# Fitting a helical minibinder to dITP/XTP pyrophosphatase

A protein surface that mixes oily and charged side chains poses an awkward chemical problem. A binder can gain by covering the nonpolar parts, but any polar group it buries along the way loses its water and needs a new partner. Our target, dITP/XTP pyrophosphatase from Thermoprotei (possibly a single domain of it), has such a surface: a helix and a neighboring strand rich in hydrophobic residues, with lysines and arginines close by.

The target sequence: MFLVSRNEGKIKEFKDLGLSECVDVVPVSLDKVEIQSDDLALIALYSAVQASLYLRDFFFVEDAGLYITSLKGFPGPYSSYVYKTIGVDGVLKLLSGVVDRTAYFESVIVLHCPRQGFKVFKGSVWGTISFEARGSSGFGFDPIFIPEGHTRTFAEMDLETKNSLSHRARAFRAMVSWLRTAYKSQVQEI

The starting binder, 65 residues with two helices facing the site: MEKTEEEMREIVLETIRELGRLLREDHEALGWTPDEAARVYRRLVIFLIREFEAFRRRARRRRRR

The structures and effects on binding described here come from computation, so read them as plausible estimates that have not been measured. Each mutant is made from the best design so far and compared with it.

## The binder's N-terminal end

What happens when the binder's lysine 3 is changed to methionine? Lys3 sits in the loop before the first helix and only grazes the target's Leu53 and Tyr54.

Result: Predicted affinity is about the same, and the mutation is not kept. Met3 brushes Leu53, while the binder's Met8 settles against the target's Tyr54. Position 3 is probably too peripheral for a greasier side chain to bury much surface.

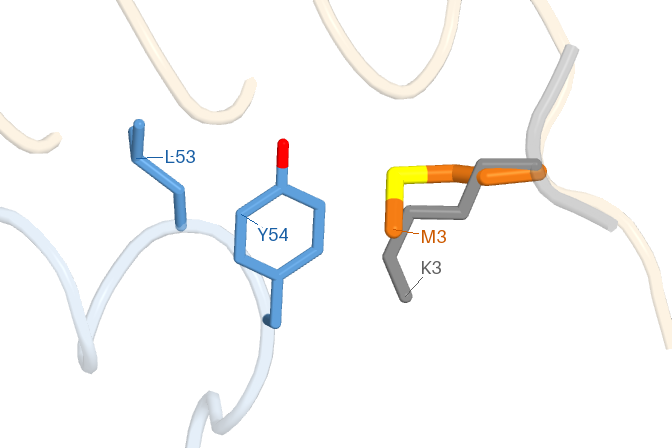
Lysine 3 to methionine near the target's Leu53 and Tyr54, with the old side chain in gray, the new one in orange and target residues in blue. The close-ups each come from a single predicted structure, whose polar contacts are dashed; some don't hold up in repeat predictions, and the text doesn't count them.

What about reversing the charge, lysine 3 to glutamate? The same light contacts with Leu53 and Tyr54 are at stake.

Result: This mutant ranks about level with the starting design, which stays in place. Glu3 makes no lasting contact with the target, suggesting that either charge can simply sit in solvent.

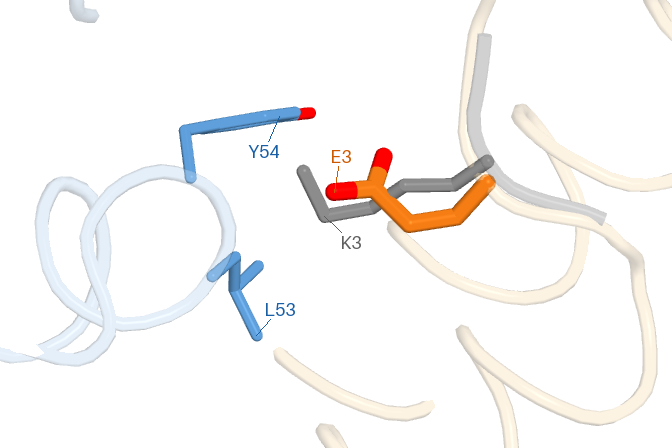
Lysine 3 to glutamate, shown with the target's Leu53 and Tyr54.

How does lysine 3 to proline fare? This swaps the flexible side chain skimming Leu53 and Tyr54 for a ring that restricts the backbone.

Result: Again predicted binding hardly changes, and Lys3 stays. Pro3 has no stable contact of its own. The binder's Met8 rests on the target's Tyr54 and its Arg58 forms a hydrogen bond to the same tyrosine, without any evident benefit. With such different residues tolerated, position 3 appears to contribute little.

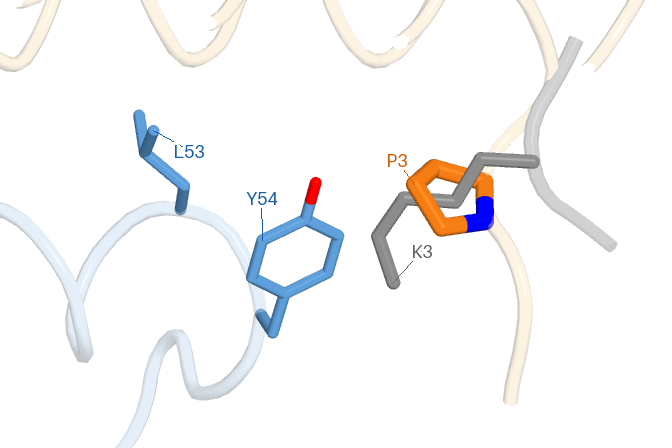
Lysine 3 to proline, beside the target's Leu53 and Tyr54.

What does methionine 8 to valine do? The binder's Met8, early in the first helix, makes only glancing contact with the target's Leu53 and Tyr54.

Result: The change is computed to be roughly neutral and is not carried forward. The shorter Val8 has no consistent contact, and on the second helix Phe47 picks up the target's Val49. There was presumably little to lose at position 8.

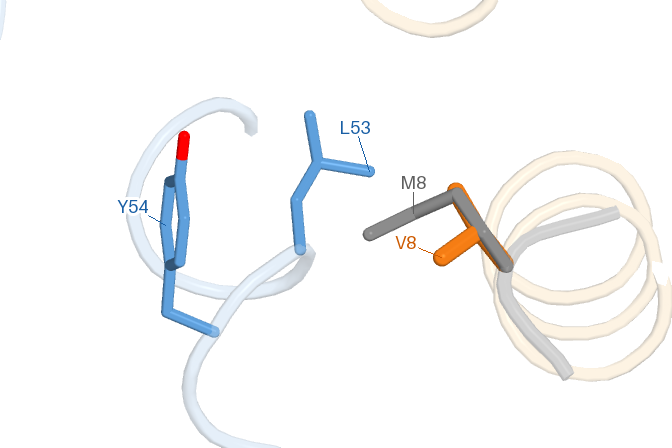
Methionine 8 to valine, with the target's Leu53 and Tyr54.

## Along the target's strand

What comes of changing aspartate 26 to alanine? The binder's Asp26, toward the far end of the first helix, forms a salt bridge with the target's Lys119.

Result: Predicted affinity decreases, so Asp26 is retained. Ala26 has no sustained contact with the target. The hydrogen bond from the binder's Ala29 backbone to the target's Lys122 also disappears, as does the packing of binder Trp32 against target Asp39 and Ala41. The salt bridge may help hold this whole end of the binder in place.

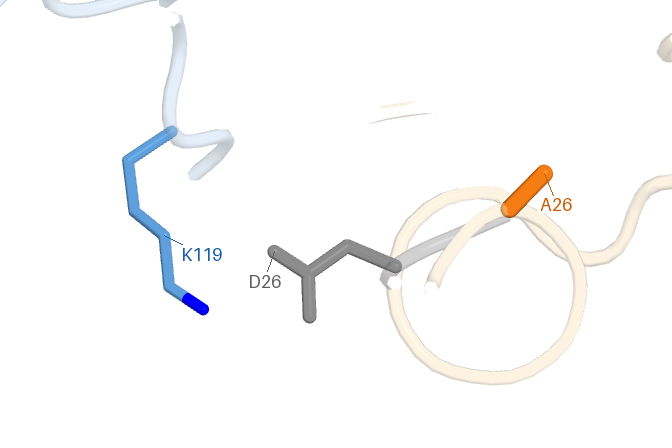
Aspartate 26 to alanine, opposite the target's Lys119.

What is the effect of leucine 30 to aspartate? One turn further along the binder's helix, Leu30 lies against the target's Val120, with Lys122 nearby.

Result: The mutant ranks lower and is set aside. Asp30 still touches Val120, and its backbone forms a hydrogen bond to Lys122 while Ala29 loses its own. The binder's Glu18 and Arg21 also gain hydrogen bonds to the backbone of the target's Arg115. These additions apparently fail to pay for placing a carboxylate, which prefers water, against a nonpolar valine.

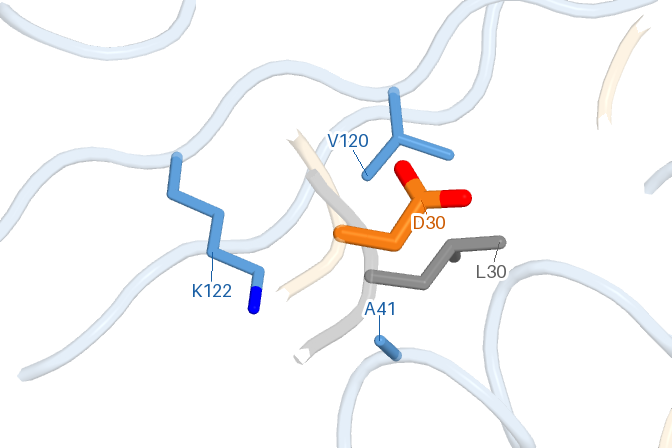
Leucine 30 to aspartate among the target's Ala41, Val120 and Lys122.

How does the interface respond to leucine 22 to lysine? The binder's Leu22 reaches between the target's helix and strand, touching Leu45 on one and Phe118 and Val120 on the other.

Result: Predicted affinity falls sharply, and Leu22 stays. The mutant cannot be placed on the target with any confidence, so there are no contacts to interpret. A likely cause is the cost of burying a positive charge among hydrophobic side chains.

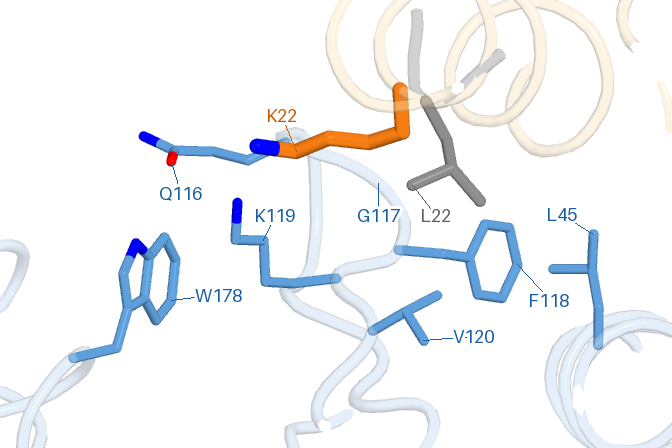
Leucine 22 to lysine, with the target's Leu45, Gln116, Gly117, Phe118, Lys119, Val120 and Trp178.

Back at position 30, what about leucine 30 to glutamate? This replaces the leucine resting on the target's Val120 with an acid one carbon longer than aspartate.

Result: The mutation is computed to be unfavorable and is dropped. Glu30 keeps contact with Val120 and, like Asp30, takes over the backbone hydrogen bond to Lys122 from Ala29. The binder's Glu18 gains contact with the target's Arg115, including a hydrogen bond to its backbone, and Phe47 meets Val49, but Trp32 no longer packs against Asp39. Neither acid forms a salt bridge with Lys122, and both seem to be poorer partners for Val120 than leucine is.

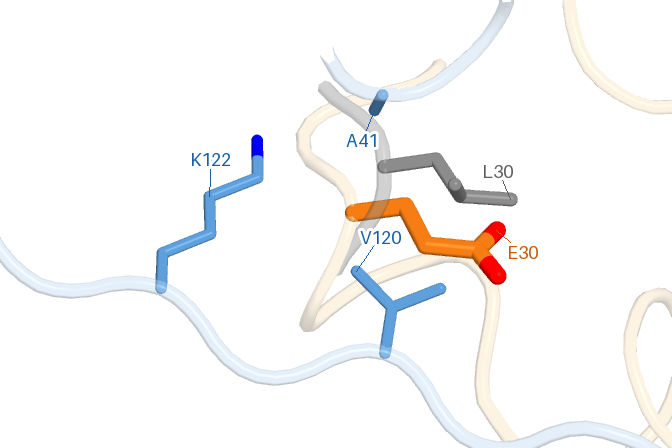
Leucine 30 to glutamate, alongside the target's Ala41, Val120 and Lys122.

What follows from arginine 21 to glycine? The binder's Arg21, in the first helix, donates a hydrogen bond to the backbone of the target's Gln116.

Result: The change is predicted to diminish binding, so the arginine remains. Gly21 makes no regular contact, although the binder's Glu18 gains a hydrogen bond to the target's Arg115 backbone. The lost bond to Gln116 could be responsible, but glycine also tends to destabilize helices, and this mutant cannot separate the two effects.

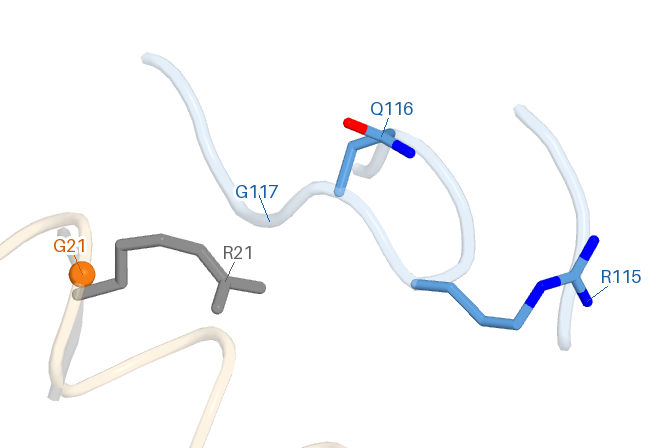
Arginine 21 to glycine near the target's Arg115, Gln116 and Gly117.

How does aspartate 26 to glutamate compare? The binder residue that pairs with the target's Lys119 keeps its charge and grows by one carbon.

Result: Predicted affinity is essentially unchanged, and the starting design remains the best so far. Glu26 preserves the salt bridge and also lies against Lys119. Taken with the alanine mutant, this suggests that the negative charge matters more than the exact reach.

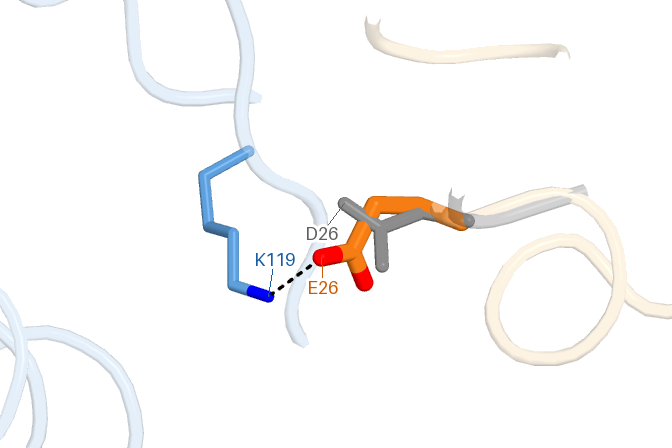
Aspartate 26 to glutamate, facing the target's Lys119.

## Where the target's helix and strand meet

What happens with threonine 15 to valine? The binder's Thr15, midway along the first helix, forms a hydrogen bond to the target's Arg56 and leans on Phe118. Valine has nearly the same shape, with a methyl group in place of the hydroxyl.

Result: Predicted affinity increases, and this mutant becomes the best design so far. Val15 gives up the hydrogen bond, keeps Phe118 and adds packing against the target's Ser52 and Leu53. The binder's Met8 also rests on Tyr54. The surroundings are largely nonpolar, so a methyl probably suits them better than a hydroxyl that must shed its water. The hydrogen bond may have been dispensable because Arg56 has another partner in the binder's Glu18.

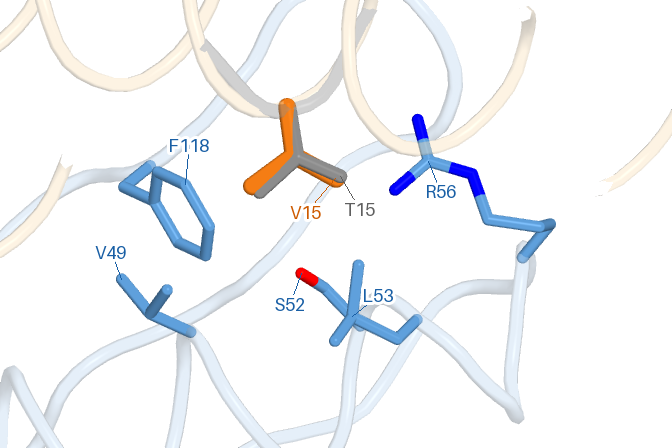
Threonine 15 to valine, surrounded by the target's Val49, Ser52, Leu53, Arg56 and Phe118.

With Val15 in place, what does leucine 22 to valine do? The binder's Leu22 spans the target's Leu45, Phe118 and Val120, and its replacement is also hydrophobic but smaller.

Result: This mutant ranks lower than the Val15 design and is discarded. Val22 reaches only Phe118, and the binder's Met8 loses Tyr54. Being nonpolar seems insufficient here, as the side chain also needs the length to bridge helix and strand.

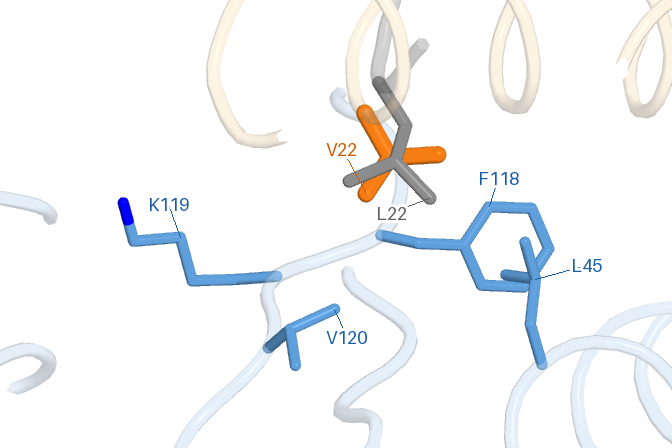
Leucine 22 to valine, with the target's Leu45, Phe118, Lys119 and Val120.

What about leucine 22 to histidine? A polar aromatic ring now takes the place of the leucine that contacts the target's Leu45, Phe118 and Val120.

Result: Predicted affinity is much lower, and the histidine is not kept. His22 touches Leu45 and Phe118 and forms a hydrogen bond to the Phe118 backbone, but misses Val120. Elsewhere the binder's Glu14 and Glu18 come to lie against the target's Arg115, while Met8 loses Tyr54, Val15 loses Phe118 and Trp32 stops packing on Asp39. As with lysine, burying polar nitrogens is probably costly, and the new hydrogen bond does not appear to compensate.

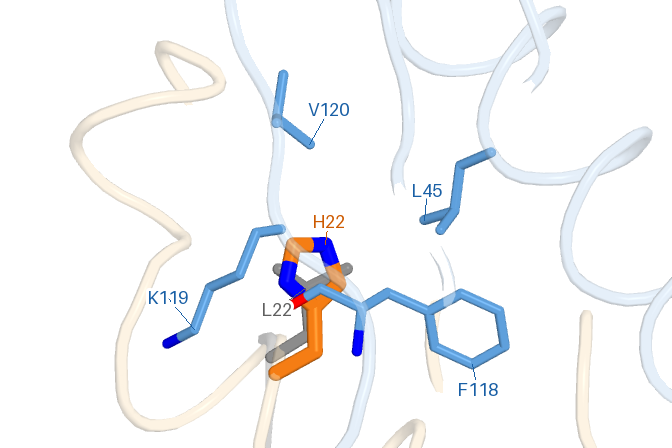
Leucine 22 to histidine, next to the target's Leu45, Phe118, Lys119 and Val120.

And leucine 22 to phenylalanine? Here the side chain between the target's Leu45, Phe118 and Val120 becomes a larger, all-carbon ring.

Result: The mutation is predicted to boost binding, and it joins Val15 in the best design so far. Phe22 keeps leucine's contacts and extends to the target's Lys119. The likely explanation fits the whole series: valine is too short, lysine and histidine are too polar, and phenylalanine covers more of the patch while staying hydrophobic.

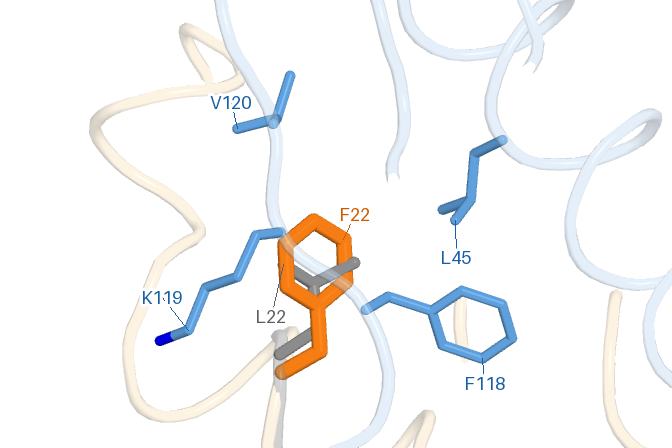
Leucine 22 to phenylalanine, shown with the target's Leu45, Phe118, Lys119 and Val120.

What is the effect of aspartate 26 to lysine in this design? The binder's Asp26 still forms its salt bridge with the target's Lys119, and the mutation reverses its charge.

Result: Predicted affinity decreases steeply, so Asp26 stays. No reliable bound arrangement emerges for the mutant. Lys26 would presumably repel Lys119, which matches the earlier pattern: keeping the negative charge is tolerated, removing it is computed to be unfavorable, and reversing it is far more so.

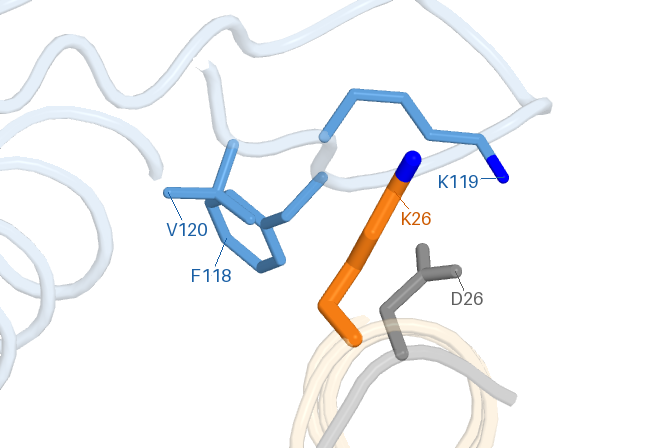
Aspartate 26 to lysine, overlaid on the earlier design's pose, with the target's Phe118, Lys119 and Val120.

## The interface as a whole

The best design overall carries threonine 15 to valine and leucine 22 to phenylalanine. It ranks far higher than the start, and its interface is predicted with confidence.

Its sequence: MEKTEEEMREIVLEVIRELGRFLREDHEALGWTPDEAARVYRRLVIFLIREFEAFRRRARRRRRR

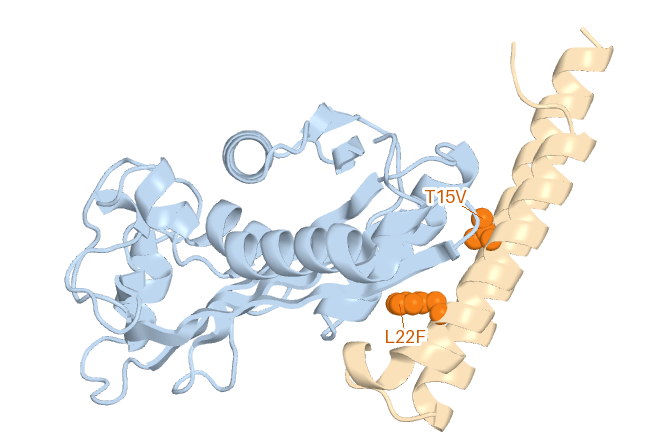
The final complex, with the target in pale blue, the binder in pale orange and the side chains that differ from the start as orange spheres.

The predictions favor a hydrophobic stripe along the binder's first helix: valine at 15 against the target's Ser52, Leu53 and Phe118, a large nonpolar side chain at 22 across Leu45, Phe118 and Val120, and leucine at 30 on Val120. Beside that stripe, they favor an acid at 26, either aspartate or glutamate, to meet the target's Lys119.

Other modelled contacts were never tested by mutation. The binder's Glu14 and Glu18 pair with the target's Arg56, and Trp32 covers Asp39, Ala41, Leu42 and Leu45. Ile11 and Leu19, along with Val40, Leu44, Phe47, Leu48 and Glu51 from the second helix, line the target's helix.

Binder positions 3 and 8 seem indifferent to the changes tried. The predictions argue against a small, polar or charged residue at 22, an acid at 30, glycine at 21, and losing or reversing the negative charge at 26.